Side-chain changes in a nanobody designed against a DUF7673 protein

The target was a DUF7673 domain-containing protein from Pseudomonadales: MKTQTLTREEFIAQFIAKQEQERANCADMRKDPQACATVLWKLACGDTSGGRAASALLLSLWNNHFAANMRDVMGNLDIKHTEAVLGLLEHMGGGCWLERYLTQDQIVRVIDQWGEFHEVRRVRA

The starting nanobody, numbered sequentially rather than by an antibody scheme, was: QVQLVESGGGLVQAGGSLRLSCAASGLAPFLGTMGWFRQAPGKEREFVAAITRDGNTKYADSVKGRFTISRDNSKNTQYLQMNSLKPEDTAVYYCAARWKSDFGTEEDYRYWGQGTQVTVSS

Modelled complex:
């Protein structure tokens, strides 16, 4: 036998501990909505499934003309970015929305790449 | 929302000039491309001209050299200068817009004005 062999239970425990460490590493970002918005914006500028997810969240927090499916958002983001979503959401509402943390040029950048994917369609007149 | 309102249409004699304007409201500062389409009686709507946020332009062959599109982003307004007008230019002219900064095809333009009539008499 190998001198250092992990059981299935030990592998699962190491996996869980690593995820807990990743969340802990996000604590300072998680408490800073500007940092959360910036992290999500950088991902939204990419042409990936994570970019599509981040852009949906950001645009929906900017204007109700855009929508996000939260299962799709959270399902296509890694732990760092799901923590950024949660940290940003804690500061949304009550007159405080995304434009407090992102400039108009940053929002234009996301709209240019993703806006037509996330636009709410009106089926009535 | 985005609303588009055309103005400047009318009756003009062949060889004349006319300038169309399209004012955009609402989320207009975020529009990537604005353009013009036209539809003559009994014909399908056709592309005329478009301009992106960065100022790139595209023209239909039938209007190239006679029509000039421009855009004032500070006023969220685009303009179509139409010179050397011909009776064949008679149509309802529609302002259109999309979010992406790309010319695309007619089906990509989400927002449309109600149209303005241009009539060129011989």
């Amino acid at each position: 036998m190998k001198t250092q062999t992990l059981t299935r239970e030990e592998f699962i425990a190491q996996f869980i501990a690593k995820q807990e460490q990743e969340r802990a590493n996000c604590a300072d970002m998680r408490k800073d909505p500007q940092a959360c918005a910036t992290v999500l914006w950088k991902l939204a500028c990419g042409d990936t499934s994570g970019g599509r997810a981040a852009s949906a969240l950001l645009l929906s927090l900017w204007n109700n003309h855009f929508a996000a499916n939260m299962r799709d958002v959270m399902g296509n983001l890694d732990i760092k970015h799901t923590e950024a979503v949660l940290g940003l959401l804690e500061h949304m509402g009550g007159g405080c929305w995304l434009e407090r943390y992102l400039t108009q040029d940053q929002i234009v950048r996301v709209i240019d790449q993703w806006g037509e994917f996330h636009e709410v369609r009106r089926v009535r007149a | 929302q985005v609303q588009l309102v055309e103005s400047g249409g009318g009756l003009v004699q062949a060889g004349g000039s006319l300038r169309l304007s399209c004012a955009a409201s609402g989320l207009a500062p975020f529009l990537g491309t604005m353009g013009w389409f036209r539809q003559a009686p009994g014909k399908e709507r056709e592309f005329v001209a478009a301009i992106t946020r960065d100022g790139n332009t595209k023209y239909a062959d039938s209007v190239k050299g006679r029509f000039t599109i421009s855009r004032d982003n500070s006023k969220n307004t685009q303009y179509l200068q139409m010179n050397s007008l011909k009776p064949e230019d008679t149509a309802v002219y529609y302002c259109a817009a999309r979010w992406k900064s790309d010319f695309g095809t007619e089906e990509d333009y989400r927002y449309w004005g109600q149209g303005t009539q241009v009539t060129v008499s011989s």

All structures and outcomes described here were predicted computationally, not measured.

Where binder tyrosine 111 was changed to aspartate, predicted affinity fell sharply. In CDR3, Tyr111 had hydrogen-bonded to target His65 and Glu119, and the variant could not be placed reliably on the target. Aspartate was probably too short to make these bonds and may have been repelled by the glutamate.

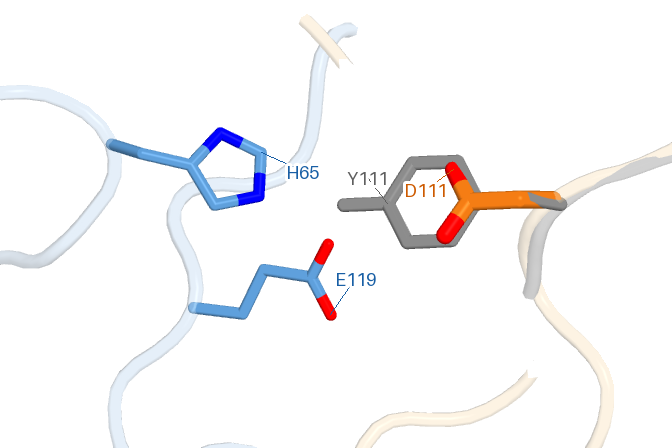
Tyrosine 111 (gray) to aspartate (orange), overlaid on the earlier pose, with target His65 and Glu119 (blue). Dashes in these pictures mark polar contacts in a single prediction; the text follows the consensus of the predictions, so the two can differ.

The design combining proline 29 to methionine, aspartate 54 to threonine and tryptophan 99 to leucine showed improved predicted binding and became the running best. In CDR1, Met29 reached target Gln104, where proline had made no stable contact, while CDR2 position 54 had no steady partner before or after. In CDR3, Leu99 gave up tryptophan's contact with target His65 and hydrogen bond to Glu119, but gained contact with Gly115. It still lay against target Phe66, Ile111, Glu116 and Glu119 and kept the backbone hydrogen bond to Glu116. No single change could be credited with the gain.

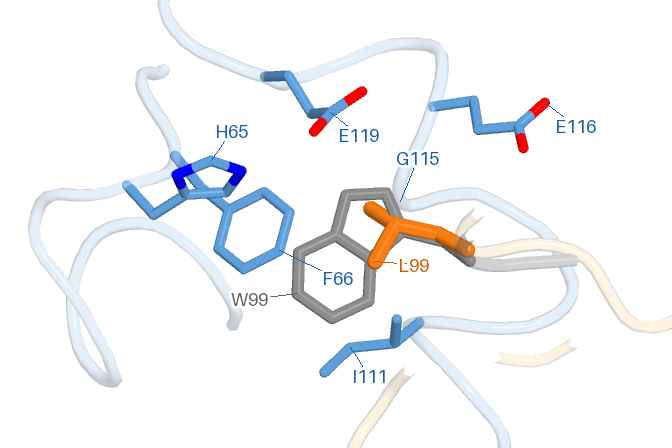
Tryptophan 99 to leucine, with target His65, Phe66, Ile111, Gly115, Glu116 and Glu119.

Changing arginine 53 to asparagine yielded a binder predicted to grip the target less firmly than the running best. In CDR2, Arg53 had rested against target Val108 and formed a salt bridge with Asp112. Asparagine kept neither contact, presumably lacking both the reach and the charge.

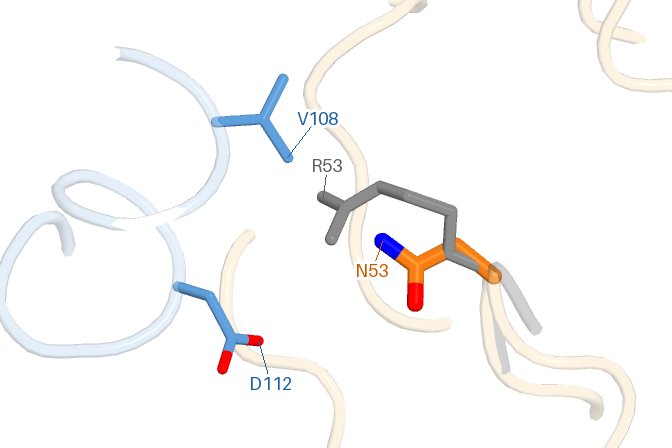
Arginine 53 to asparagine, with target Val108 and Asp112.

The computed outcome of changing arginine 110 to phenylalanine was a loss of binding. In CDR3, Arg110 had formed a salt bridge with target Glu119 while lying near the like-charged Arg121. Phenylalanine leaned against that arginine instead, and binder Leu99 stopped packing against target Glu116. The salt bridge apparently mattered more than relief from the repulsion.

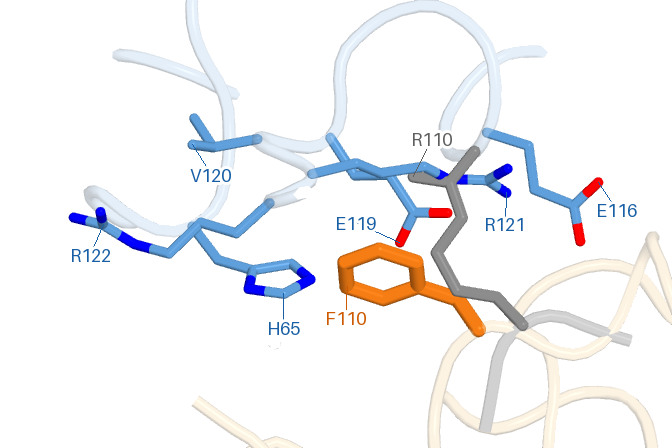
Arginine 110 to phenylalanine, with target residues including Glu116, Glu119 and Arg121.

Changing binder tyrosine 111 to tryptophan amounted to a large predicted setback. No dependable binding mode emerged. Tryptophan is aromatic but bulkier, and it lacks the hydroxyl that probably linked tyrosine to target His65 and Glu119. Together with the aspartate result, this suggested a need for tyrosine's particular reach and hydrogen bonding.

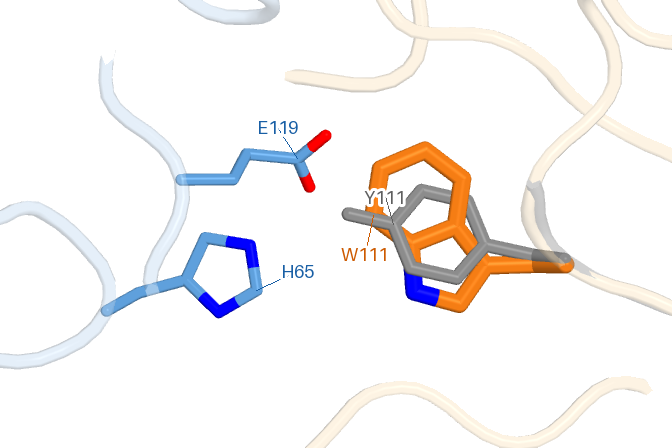
Tyrosine 111 to tryptophan, overlaid on the earlier pose, with target His65 and Glu119.

Modelled binding after changing phenylalanine 30 to glutamine, leucine 99 to proline and arginine 110 to phenylalanine was far weaker, and the complex was uncertain. Binder Phe30 had covered target Trp62, Val108 and Ile111, a nonpolar surface ill suited to glutamine. Proline may have distorted the CDR3 backbone where it bonded to target Glu116. The change at binder position 110 had cost less alone, but the other two could not be separated.

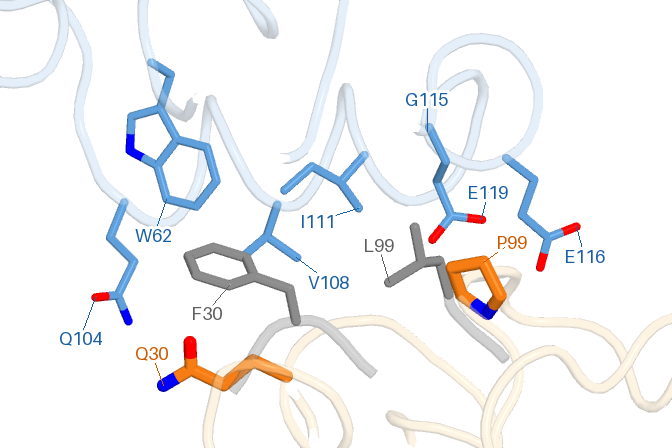
Leucine 99 to proline and phenylalanine 30 to glutamine, overlaid on the earlier pose, with target residues including Trp62, Val108, Ile111 and Glu116.

Where arginine 53 was changed to isoleucine, predicted affinity dropped steeply. The contacts with target Val108 and Asp112 disappeared, and binder Met29 lost touch with target Gln104. A nonpolar side chain thus preserved no more of arginine's contacts than asparagine had, again pointing to length and positive charge.

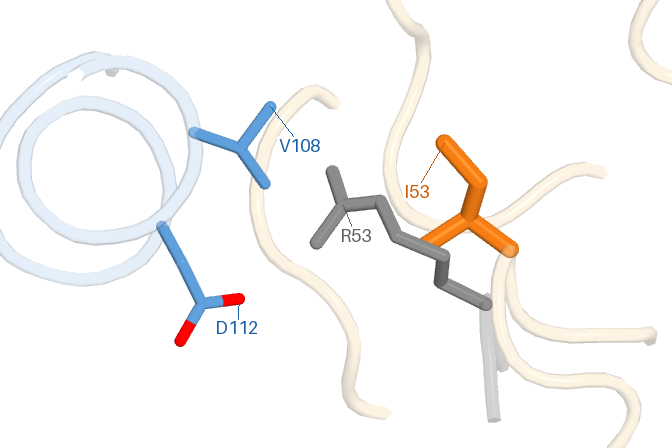
Arginine 53 to isoleucine, with target Val108 and Asp112.

The arginine 98 to aspartate design showed greatly reduced predicted binding. In CDR3, Arg98 had formed a salt bridge with target Glu116. The variant had no well-defined position on the target, plausibly because reversing the charge turned attraction into repulsion.

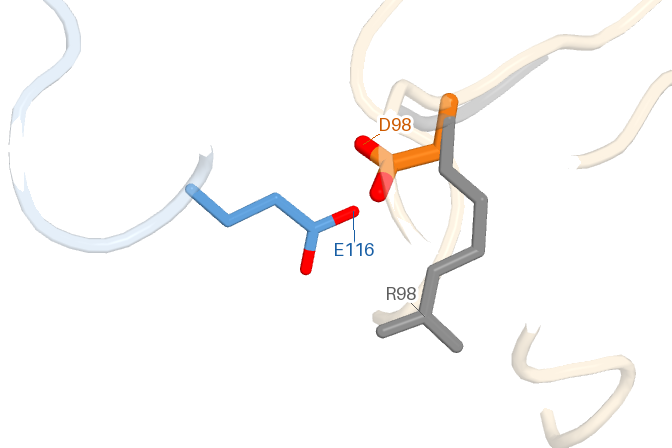
Arginine 98 to aspartate, overlaid on the earlier pose, with target Glu116.

Changing phenylalanine 30 to isoleucine yielded a binder expected to hold the target more firmly, and it became the running best. This CDR1 residue kept its contacts with target Trp62 and Ile111, left Val108, and gained His65 and Phe66. Binder Met29 also reached target Trp62, and binder Gln1 hydrogen-bonded to target His65. The smaller, branched side chain may have let the loop settle closer to this aromatic patch.

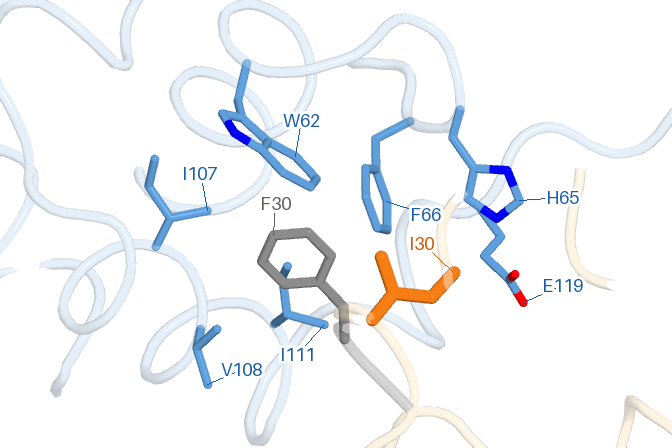
Phenylalanine 30 to isoleucine, with target residues including Trp62, His65, Phe66, Val108 and Ile111.

The outcome of changing leucine 27 to glutamate was a large loss in modelled engagement. In CDR1, Leu27 had lain across target Trp62, Asn63 and His65. Glutamate touched only Asn63, adding a hydrogen bond to it, and binder Gln1 lost its bond to target His65. The new polar contact seemingly could not replace packing against the two rings.

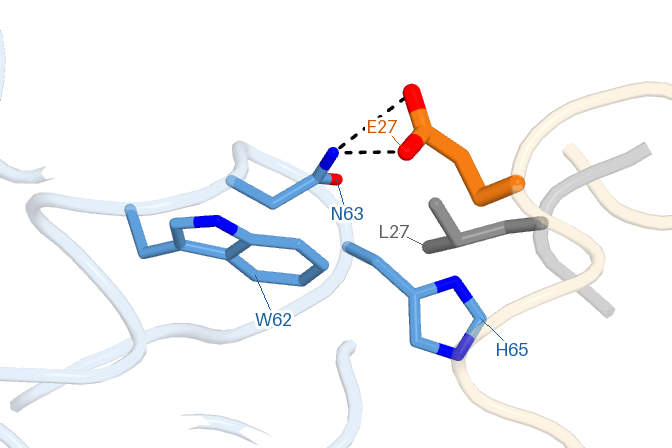
Leucine 27 to glutamate, with target Trp62, Asn63 and His65.

Changing threonine 52 to asparagine amounted to a predicted improvement and gave the new running best. Neither residue at this CDR2 position contacted the target steadily, so direct contacts did not explain the gain. Elsewhere, binder Lys100 gained a hydrogen bond to the backbone of target Gln113, and binder Ser101 gained one to target Asp112, while binder Gln1 released target His65. The effect may have been indirect, through the positioning of CDR3.

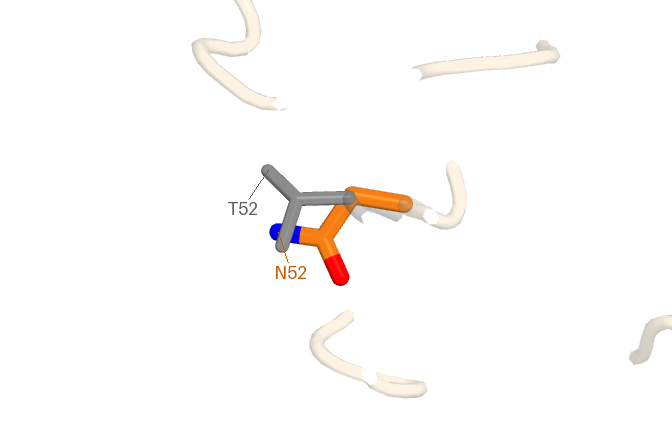
Threonine 52 to asparagine, with no target residue near enough to be drawn.

Predicted binding after changing isoleucine 30 to tyrosine, arginine 98 to glutamate and leucine 99 to alanine was much weaker. No trustworthy arrangement of the chains was found. Tyrosine may have crowded the patch around target Trp62, glutamate would have faced the like-charged target Glu116, and alanine offered little surface to target Phe66 and Ile111. Their individual shares remained unknown.

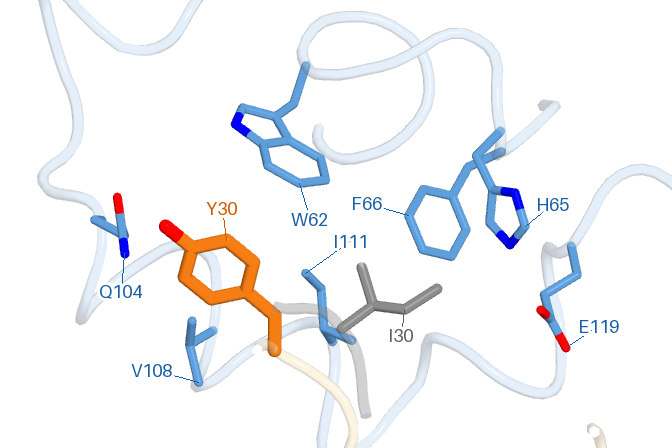
Isoleucine 30 to tyrosine, overlaid on the earlier pose, with target residues including Trp62, His65, Phe66 and Ile111.

Where serine 101 was changed to asparagine, computed affinity declined. This CDR3 position kept its backbone hydrogen bond to target Asp112 but lost the side-chain one. The salt bridge from binder Arg53 to the same aspartate also vanished, as did the bond from binder Lys100 to target Gln113. Serine's compact hydroxyl probably fitted this network better than a longer amide.

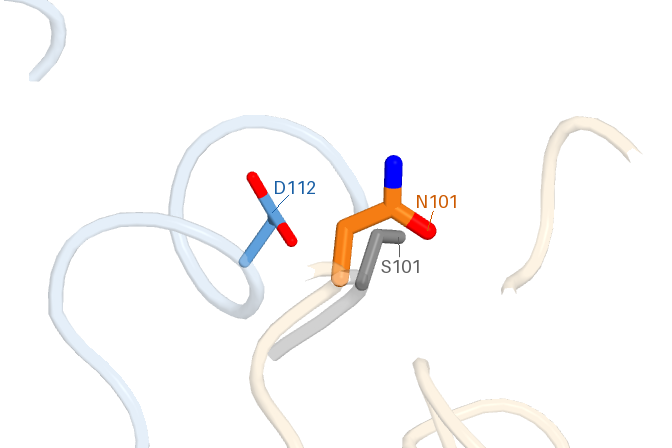
Serine 101 to asparagine, with target Asp112.

The arginine 98 to asparagine design showed far poorer modelled binding. The salt bridge to target Glu116 was gone, as was that between binder Arg53 and target Asp112. Binder Leu99 also lost its contact with target Phe66 and its backbone bond to Glu116. Since a neutral replacement was very costly, as an acidic one had been, arginine appeared to anchor the surrounding interface.

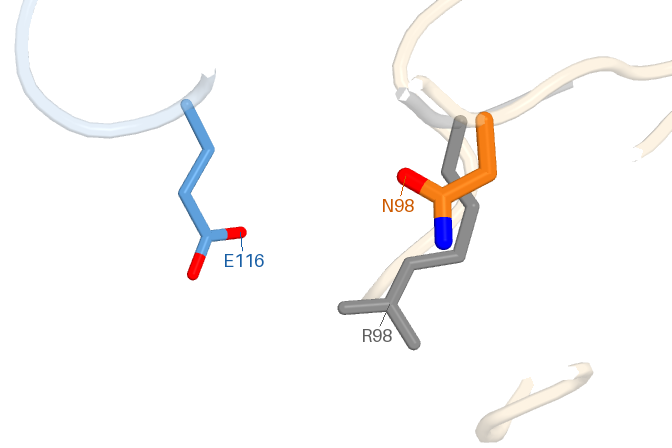
Arginine 98 to asparagine, with target Glu116.

Changing lysine 100 to leucine yielded a binder predicted to grip far less firmly than the running best, and its placement was unresolved. In CDR3, Lys100 had hydrogen-bonded to the backbone of target Gln113 and met Glu116 through both packing and a backbone bond. Leucine has no side-chain donor or positive charge, both of which probably suited this acidic stretch of helix.

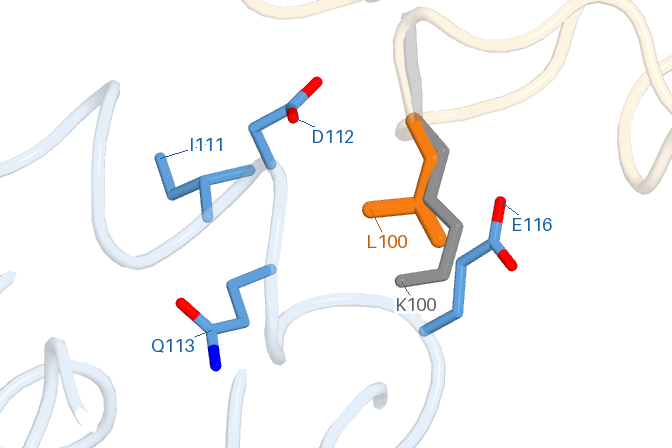
Lysine 100 to leucine, overlaid on the earlier pose, with target Ile111, Asp112, Gln113 and Glu116.

Computed binding after changing binder isoleucine 30 to methionine, leucine 99 to phenylalanine and tyrosine 111 to aspartate was far weaker. The model was too uncertain to assign new contacts. The aspartate change, which removed the tyrosine bonded to target His65 and Glu119, had been very damaging alone and may have sufficed here, so the other two could not be judged.

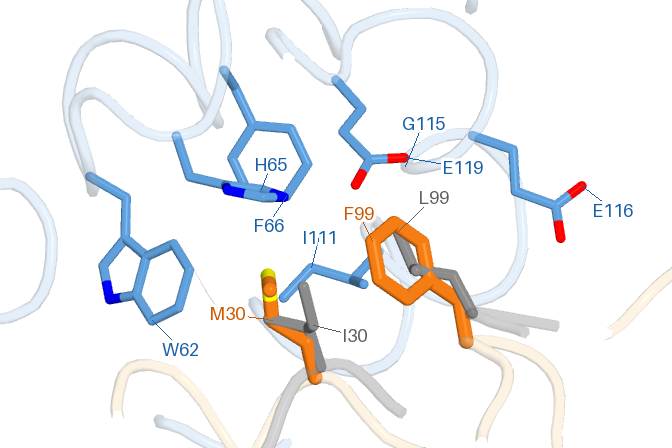
Leucine 99 to phenylalanine and isoleucine 30 to methionine, with target residues including Trp62, Phe66, Ile111 and Glu116.

The best design overall carried proline 29 to methionine, phenylalanine 30 to isoleucine, threonine 52 to asparagine, aspartate 54 to threonine and tryptophan 99 to leucine. It was predicted to bind far better than the starting nanobody, with a confidently modelled interface. Its sequence was: QVQLVESGGGLVQAGGSLRLSCAASGLAMILGTMGWFRQAPGKEREFVAAINRTGNTKYADSVKGRFTISRDNSKNTQYLQMNSLKPEDTAVYYCAARLKSDFGTEEDYRYWGQGTQVTVSS

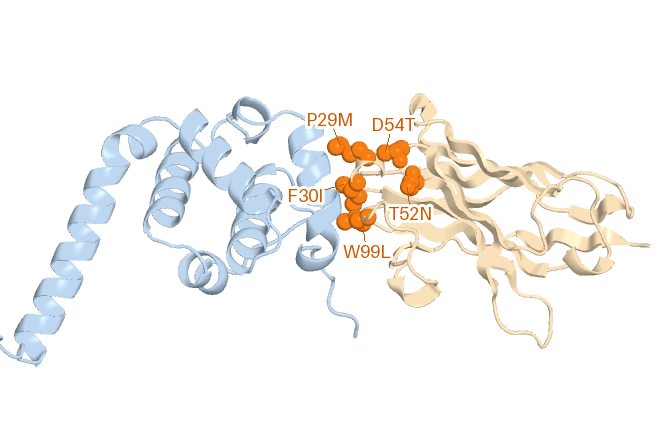
The final complex, with the target pale blue, the binder pale orange and the side chains that differ from the start as orange spheres.

The predictions favored a binder that combined nonpolar packing with positive charge. Aliphatic side chains at binder positions 27, 30 and 99, accompanied by Met29, covered the target surface around Trp62, His65, Phe66 and Ile111. Binder Arg53, Arg98 and Arg110 paired with target Asp112, Glu116 and Glu119, respectively. The binder's Lys100, Ser101 and Tyr111 supplied hydrogen bonds, and its Asn52 was favored without a steady contact of its own. The predictions argued against removing any of these positive charges, placing acidic residues at binder positions 27, 98 or 111, and exchanging the hydroxyl-bearing Ser101 or Tyr111 for the larger side chains tried.